Engineer: The target is a thioredoxin, a small redox protein, from an unclassified Ruminococcus. The binder is a nanobody, numbered sequentially along its chain.

Target sequence: MDEIELFAENFHEEVIDSELPVLIDFWAPWCGPCRAAAPAVAELAEELAELAEELAGRAKVCKVNVDEAPELASEFEVMNIPTFMVFKDGECIGREVGFRGKNSLTALLGL

Starting nanobody: DVQLVESGGGLVQPGGSLRLSCAASESPGIFRFIAWYRQGPGEQRELVAVIYRGGLTFYADSVKGRFTISRDNAKNMVYLLMSNLRPEDTAVYYCNRRSKYPWGQGTQVTVSS

Folding the sequences together gives this model.
């Protein structure tokens, strides 16, 4: 719901030009661990969107379906999924292969 | 500090072509991306084309199919080949690594009959 789906066409606007840190979830429907992580990623996205939460407005969550946007996975050399990346001010400042819990993702965002 | 200098603009008739150059002080392949922007008379600056480090490219809908961004890392150059130019392509064109970094002087492209 509050997660932004990325394609080559909107990557620059949504990620590079973002005023907020951006967490990107590289995933695919066939990836069991990706599906297992999805509820935690969605919960984080909701917490970042809510005005009353401690994390509200601190970052945004995006996702790349590697089957639908393989050129993005290739550009960022994503070899295993899930892979999480954090961009801040147009630079990749963090990368985590595999899902290690929601708290690991908030730490990757610097929150 | 990386400097980017635009050149290659000029006056051209509709349907014509131009190649803009962006000379970089370092190899453009070390940057996450380099982009071309343009600002027409009385308009806000807009993104035109992007080339990412891995070679992925993006084009604004208004120029898709007519403009080609490319780079030559050995010569420290990024190019914008503009074909089938239209009067609405008239603008000052800029290359930059991000809209937050300082802008160069740009290069004027004027498409007029």
């Amino acid at each position: 719901m509050d997660e932004i789906e990325l394609f080559a066409e909107n990557f620059h606007e949504e990620v590079i030009d973002s005023e907020l840190p951006v967490l990107i979830d590289f995933w695919a429907p066939w990836c069991g661990p990706c599906r297992a992580a999805a509820p935690a990623v969605a919960e984080l996205a909701e917490e970042l969107a809510e005005l009353a939460e401690e994390l509200a407005g601190r970052a945004k969550v995006c996702k790349v379906n590697v089957d639908e946007a393989p050129e993005l996975a290739s550009e960022f050399e994503v070899m295993n999924i899930p892979t999480f990346m954090v961009f801040k001010d147009g630079e990749c400042i963090g990368r985590e292969v595999g899902f290690r819990g929601k708290n690991s993702l908030t730490a990757l965002l610097g929150l | 500090d990386v400097q980017l200098v635009e050149s290659g603009g000029g006056l051209v008739q509709p349907g014509g072509s131009l190649r803009l150059s962006c000379a970089a002080s370092e190899s453009p392949g070390i940057f996450r991306f380099i982009a071309w922007y343009r600002q027409g008379p009385g308009e806000q600056r807009e993104l035109v084309a992007v080339i990412y480090r891995g070679g992925l490219t993006f084009y604004a809908d208004s120029v898709k199919g007519r403009f080609t961004i490319s780079r030559d890392n050995a010569k420290n150059m990024v190019y914008l080949l503009m074909s089938n130019l239209r009067p609405e392509d008239t603008a000052v064109y800029y290359c930059n690594r991000r809209s937050k970094y300082p802008w160069g002087q740009g290069t004027q492209v004027t498409v007029s009959s």

What is the site like?

Analyst: It spans helices, strands and loops, mixing hydrophobic target residues such as Ile16, Phe76 and Phe87 with acidic ones such as Asp17, Glu75 and Glu91. All structures and binding effects here are computed from modelled interfaces, not measured. The starting design, our initial running best, has no reliably placed pose.

Engineer: Would mutating the binder's Arg32 to Pro in CDR1, with Arg53 to Phe and Leu56 to Tyr in CDR2, hurt its grip?

Analyst: Yes, binding is predicted to weaken. Neither version docks convincingly, so contacts cannot explain why.

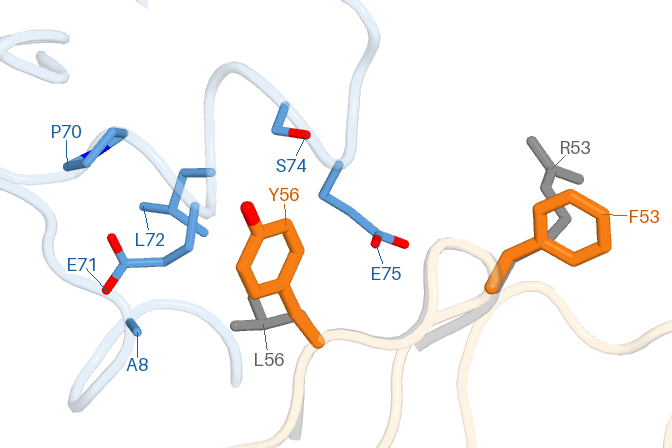
Leu56 to Tyr and Arg53 to Phe near target Glu71, Leu72 and Glu75, with old side chains gray, new ones orange and target residues blue. Only one of the repeated predictions is pictured each time, with dashes for its possible hydrogen bonds; the discussion ignores those that don't recur across predictions.

Engineer: Would Phe58 to Gln, in CDR2, make the binder better?

Analyst: Probably not; the prediction looks worse. A polar amide replaces the aromatic ring, and the pose stays uncertain.

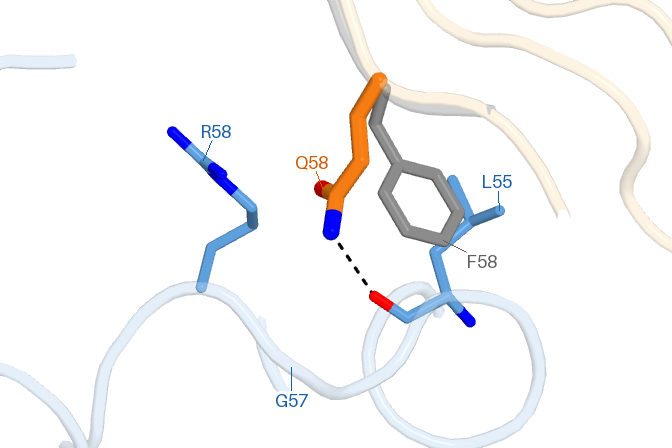
Phe58 to Gln near target Leu55, Gly57 and Arg58, with the old binder laid onto the new pose.

Engineer: Tell me plainly whether Phe58 to Arg helps or harms.

Analyst: It harms predicted binding. A positive charge might seem suited to an acidic surface, but no dependable pose emerges.

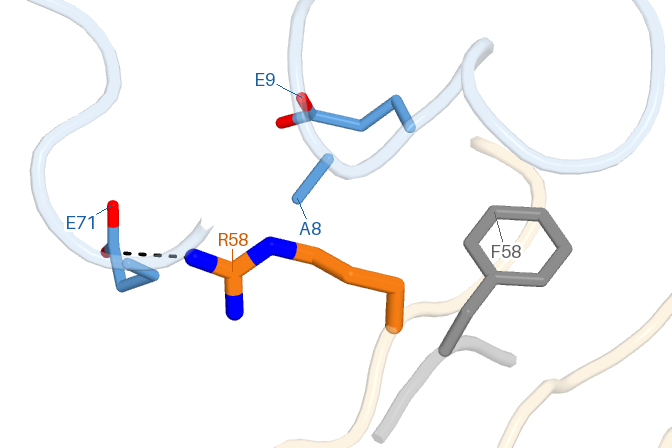
Phe58 to Arg near target Ala8, Glu9 and Glu71.

Engineer: Are Tyr52 to Asn in CDR2 and Arg98 to Tyr in CDR3 likely to make the binder stickier?

Analyst: No, it is expected to be less sticky. The pair moves an aromatic ring between loops and removes a charge, without settling the placement.

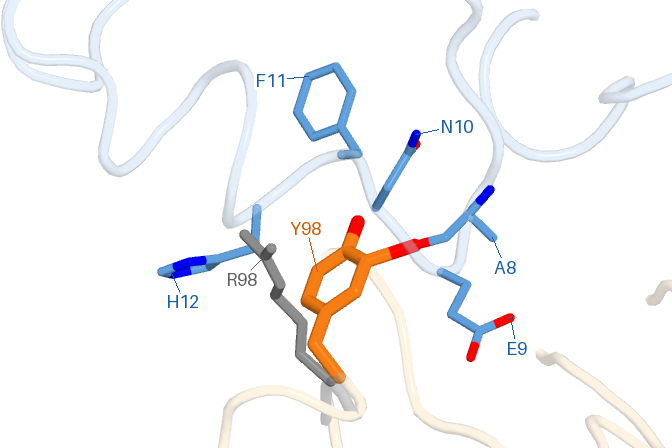
Arg98 to Tyr near target Glu9, Phe11 and His12, with the old binder laid onto the new pose.

Engineer: Do Arg53 to Asp and Gly54 to Tyr, both in CDR2, represent an improvement?

Analyst: No, a predicted regression. Adding an acid may be unhelpful against an acidic site, but the paired mutations and uncertain pose leave that a guess.

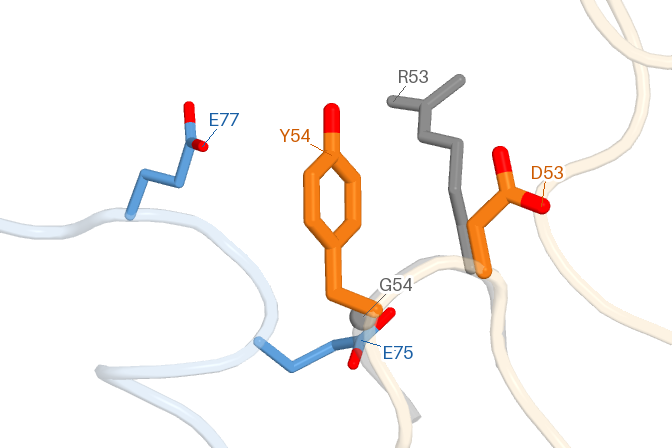
Gly54 to Tyr and Arg53 to Asp near target Glu75 and Glu77.

Engineer: How does Gly54 to Ala look for binding?

Analyst: Unremarkable, with predicted binding about unchanged. Ala54 does find a place, resting against target Glu75 and hydrogen-bonding to it through the binder's backbone. Still, the starting design remains the running best.

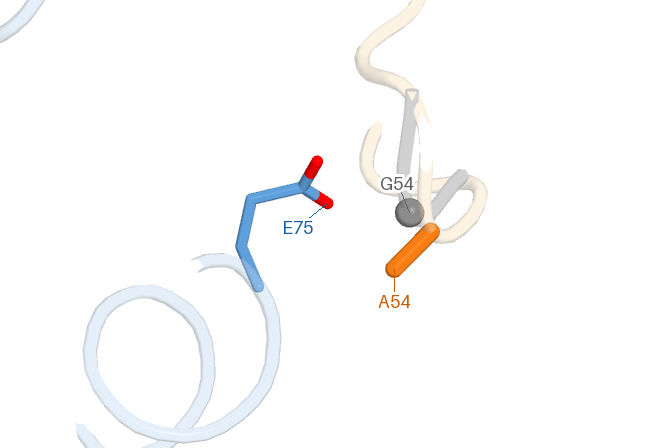
Gly54 to Ala beside target Glu75.

Engineer: Would Gly55 to Tyr with Leu56 to Lys, in CDR2, hurt the grip?

Analyst: Yes, modelled binding weakens. The loop gains bulk and charge, but there is no trustworthy pose from which to read a cause.

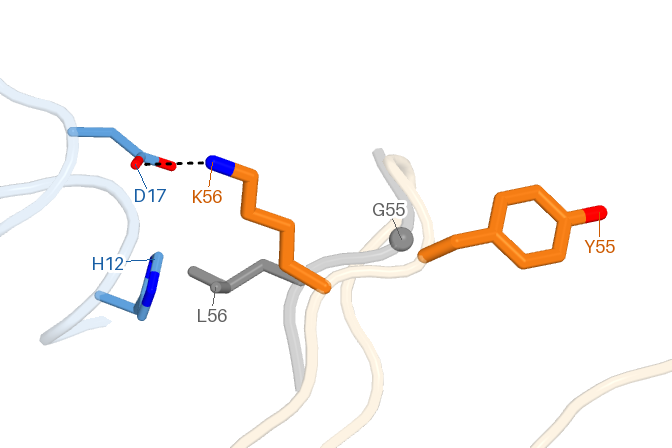
Leu56 to Lys and Gly55 to Tyr near target His12 and Asp17, with the old binder laid onto the new pose.

Engineer: Would Tyr52 to Phe make the binder better?

Analyst: Probably not; it is predicted to be worse. Only the hydroxyl is removed, which suggests that group is useful, though the unresolved pose cannot show how.

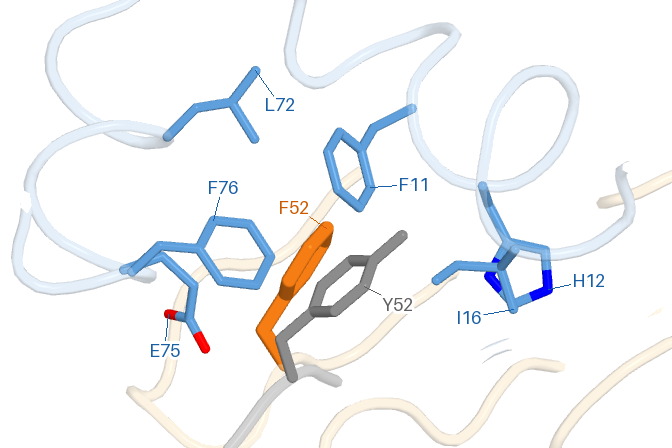
Tyr52 to Phe near target Phe11, His12, Ile16 and Glu75.

Engineer: Plainly, does Arg32 to Leu help or harm?

Analyst: It helps, by prediction, and becomes the running best. The binder now has a defined pose, with Leu32 against target Phe76 and Phe87. That aromatic patch plausibly accepts an uncharged side chain more readily than arginine, whose charge is costly to bury.

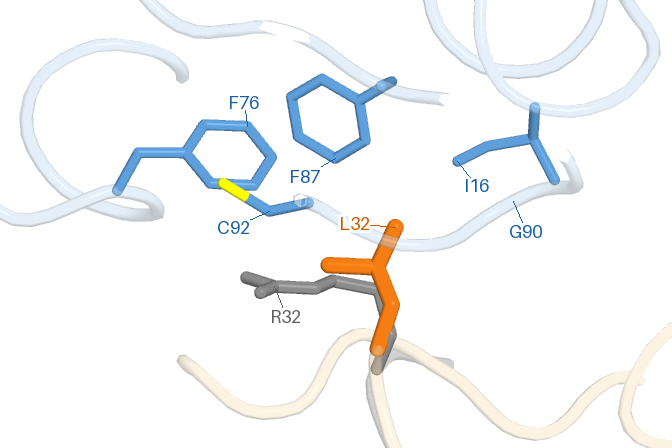
Arg32 to Leu near target Ile16, Phe76 and Phe87.

Engineer: Are Phe33 to Arg in CDR1, Tyr52 to Trp and Leu56 to Met likely to make it stickier?

Analyst: No, the prediction is far less sticky. In the running best, Phe33 lies against target His12 and Ile16, Tyr52 touches Phe11 and Glu75 and hydrogen-bonds to His12, and Leu56 meets Glu71 and Glu75. The variant loses that defined pose. A charge beside Ile16 or a bulkier ring at 52 could be responsible, but the trial cannot separate them.

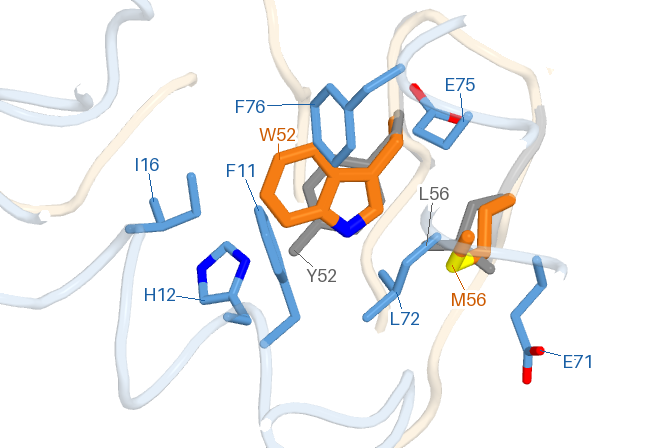
Tyr52 to Trp and Leu56 to Met near target Phe11, His12 and Glu75, with the variant laid onto the earlier pose.

Engineer: Are Leu32 to Val, Tyr52 to Leu and Gly55 to Ala an improvement?

Analyst: No, a large predicted regression, with no reliable pose. Valine may fall short of target Phe76 and Phe87, leucine lacks the hydroxyl of Tyr52, and alanine may strain the loop where Gly55's backbone bonds to target Glu75. Any of these could contribute.

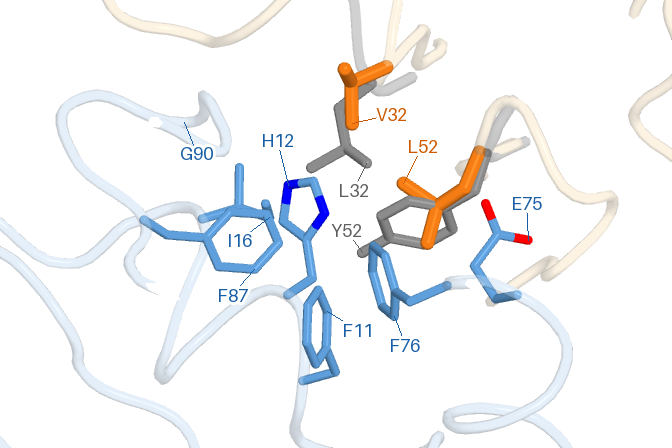
Leu32 to Val and Tyr52 to Leu near target His12, Phe76 and Phe87, with the variant laid onto the earlier pose.

Engineer: How do Gly54 to Arg and Leu56 to Met look?

Analyst: Promising: predicted binding improves, and both carry forward. Both positions keep their backbone hydrogen bonds to target Glu75. Arg54 adds a salt bridge to Glu77, a hydrogen bond to the Ser74 backbone, and packing against Glu75 and Glu77. Flexible Met56 retains leucine's contacts and also reaches Ala8 and Leu72. Charge pairing and fuller packing may both help, although binder Arg98 leaves target Gly90.

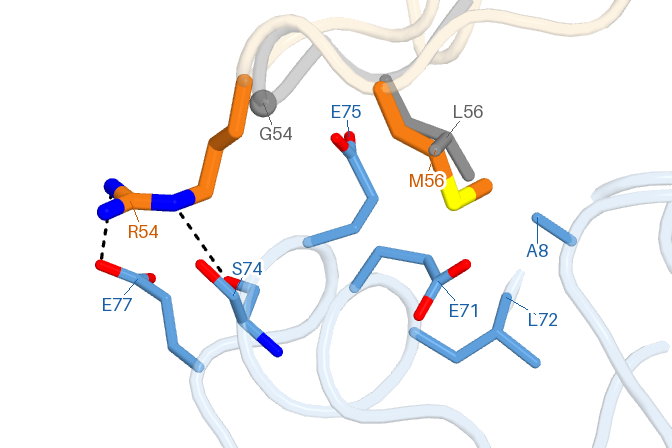
Leu56 to Met and Gly54 to Arg near target Ala8, Leu72, Glu75 and Glu77.

Engineer: Would Phe33 to Ala, Phe58 to His and Arg98 to Ala hurt the grip?

Analyst: No, they are predicted to improve it greatly, giving a new running best. Ala33 keeps target Ile16 but leaves His12. Ala98 trades arginine's hydrogen bond to the Asp89 backbone for contact with Ile16. His58 touches Glu9, as phenylalanine does, and adds Ala8 and a hydrogen bond to Glu9's backbone.

Elsewhere, binder Tyr52 loses its earlier hydrogen bond to His12, while Leu32 gains Ile16, Gly90 and a backbone hydrogen bond to Glu91. Smaller side chains may let the surfaces sit closer, but the credit belongs to the set.

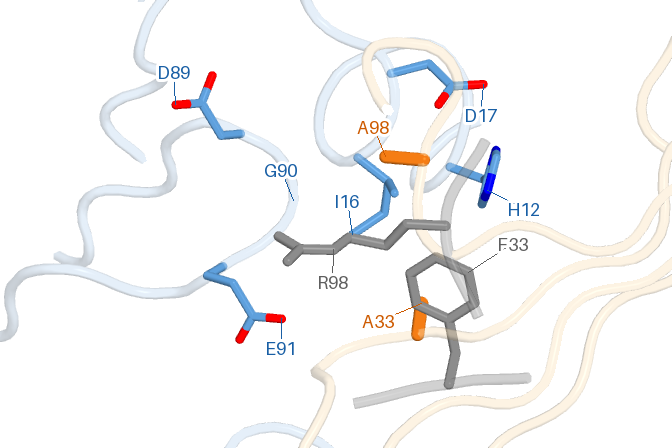
Arg98 to Ala and Phe33 to Ala near target His12, Ile16 and Asp89.

Engineer: Would Tyr101 to Asp, in CDR3, make the binder better?

Analyst: Probably not; modelled binding is worse. Tyr101 rests on target Asp89 and hydrogen-bonds to its backbone, whereas Asp101 makes no lasting contact. Binder Lys100 also stops packing on Asp89, and Ser99 loses a hydrogen bond to Asp17. The shorter, like-charged side chain probably loosens this stretch of loop.

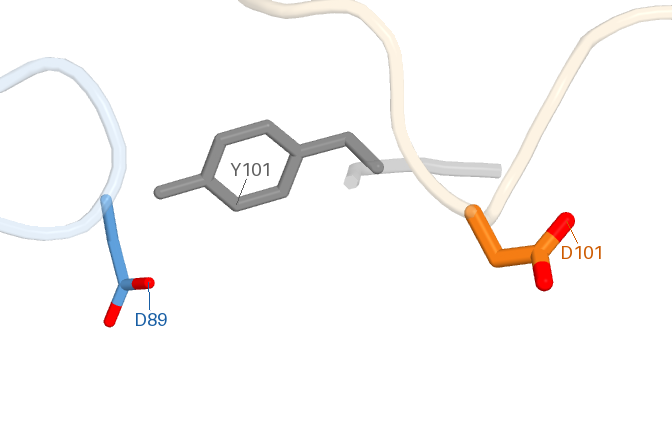
Tyr101 to Asp beside target Asp89.

Engineer: Tell me plainly whether Leu32 to His with Tyr52 to Trp helps or harms.

Analyst: It harms predicted binding severely. His32 keeps target Phe76 and Phe87 and reaches Cys92, but loses Ile16, Gly90 and the backbone bond to Glu91. Trp52 packs more widely, adding His12 and Phe76, yet lacks the hydrogen bond Tyr52 now makes to His12's backbone. Binder Ala33, Gly55 and His58 also lose contacts, so the rings may be wedging the surfaces apart.

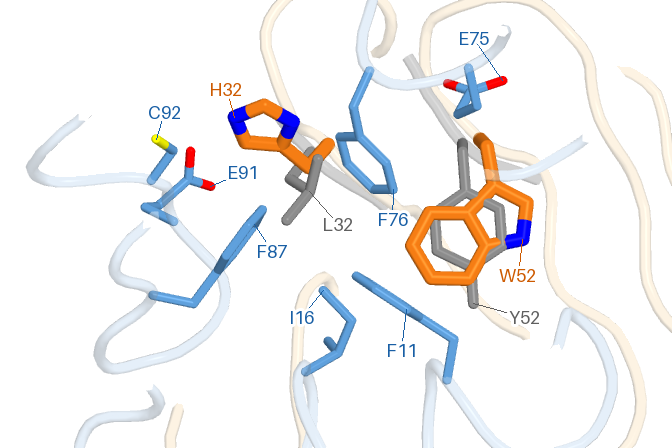
Leu32 to His and Tyr52 to Trp near target Phe11, Ile16, Phe76 and Phe87.

Engineer: Is Arg97 to Phe, in CDR3, likely to make it stickier?

Analyst: No, it is expected to be far less sticky. Arg97 forms a salt bridge with target Glu91, which phenylalanine cannot, and the pose becomes uncertain. Since this is the only mutation, that charge pair looks like an anchor.

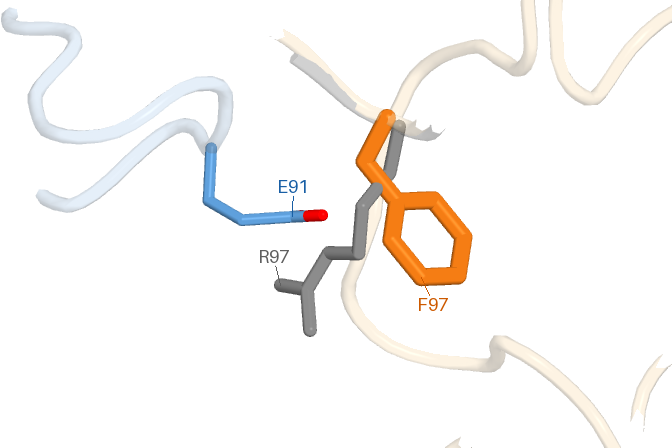
Arg97 to Phe beside target Glu91, with the variant laid onto the earlier pose.

Engineer: Does Ser99 to His, in CDR3, represent an improvement?

Analyst: No; predicted binding is neither better nor worse, so serine stays. His99 keeps the packing and backbone hydrogen bond with target Asp17 but loses serine's side-chain bond, which appears dispensable here.

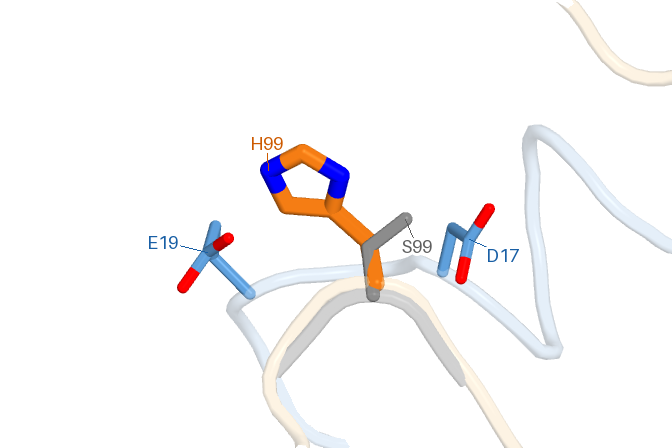
Ser99 to His near target Asp17 and Glu19.

Engineer: How do Ala33 to Pro and Arg54 to Glu look?

Analyst: Very poor; predicted binding deteriorates sharply, and the binder no longer docks convincingly. Glutamate puts a negative charge where Arg54 pairs with target Glu77, close to Glu75. Proline may also distort CDR1 where Ala33 meets Ile16, so repulsion is only one candidate.

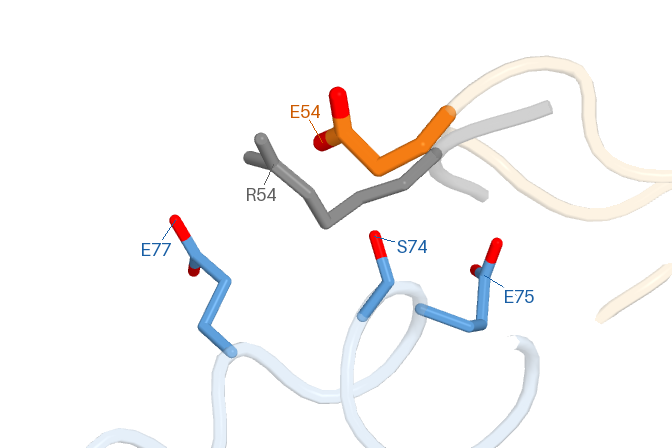
Arg54 to Glu near target Ser74, Glu75 and Glu77, with the variant laid onto the earlier pose.

Engineer: Would Leu32 to Gln hurt the grip?

Analyst: No, it is predicted to improve it, and it carries forward. Gln32 keeps target Phe87, Gly90 and Glu91, including the backbone hydrogen bond, but leaves Ile16 and Phe76. Binder Phe31 gains contact with Glu91, while His58 and Ser99 stop packing on Ala8 and Asp17, respectively. The contacts do not clearly explain the gain; perhaps a neutral amide suits the patch's polar edge.

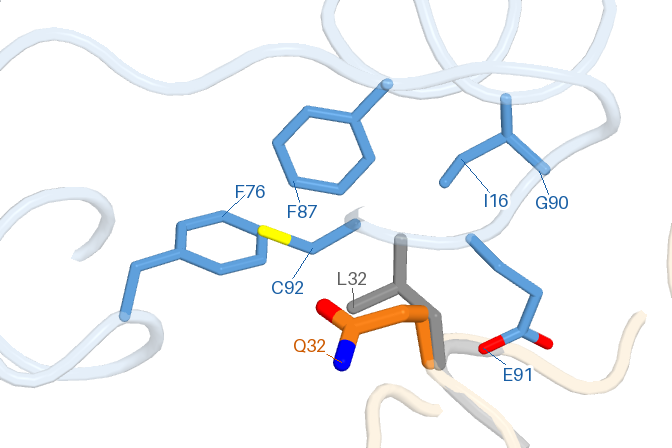
Leu32 to Gln near target Phe76, Phe87, Gly90 and Glu91.

Engineer: Which design is best overall?

Analyst: That last variant, carrying Gln32, Ala33, Arg54, Met56, His58 and Ala98. Its interface is confidently modelled, and its predicted binding is far better than the start's.

Final nanobody: DVQLVESGGGLVQPGGSLRLSCAASESPGIFQAIAWYRQGPGEQRELVAVIYRRGMTHYADSVKGRFTISRDNAKNMVYLLMSNLRPEDTAVYYCNRASKYPWGQGTQVTVSS

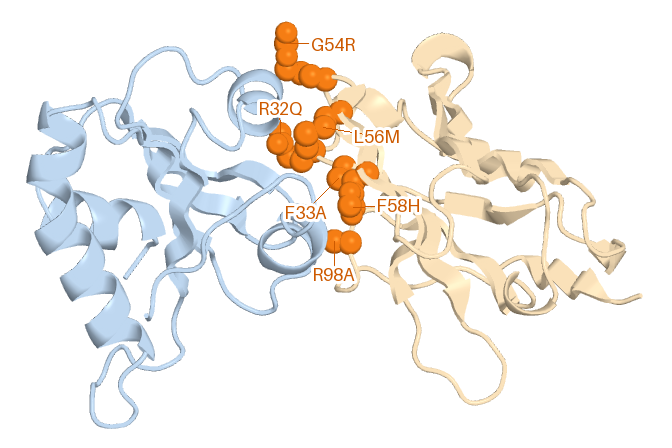
The final complex, with the target pale blue, the binder pale orange and side chains that differ from the start as orange spheres.

Engineer: What does this target want from a binder?

Analyst: The predictions favor positive charges placed against particular target acids: binder Arg97 with Glu91, Arg54 with Glu77, and Lys100 with Asp89. The CDR2 backbone from 53 to 56 holds target Glu75, while framework Tyr37 hydrogen-bonds to His12 and Asp17.

They favor an uncharged, flexible side chain at binder position 32 beside target Phe87, glutamine ahead of leucine, and tyrosines at 52 and 101, which both pack and hydrogen-bond. Small residues at 33 and 98 against target Ile16, Met56 by Leu72 and His58 by Glu9 are favored too, though only tried in combinations. Position 99 accepts serine or histidine.

They argue against replacing Tyr52 or Arg97, keeping arginine at 32, or putting an acid at 101. With less certainty, they also disfavor acids at 53 and 54 and proline in CDR1.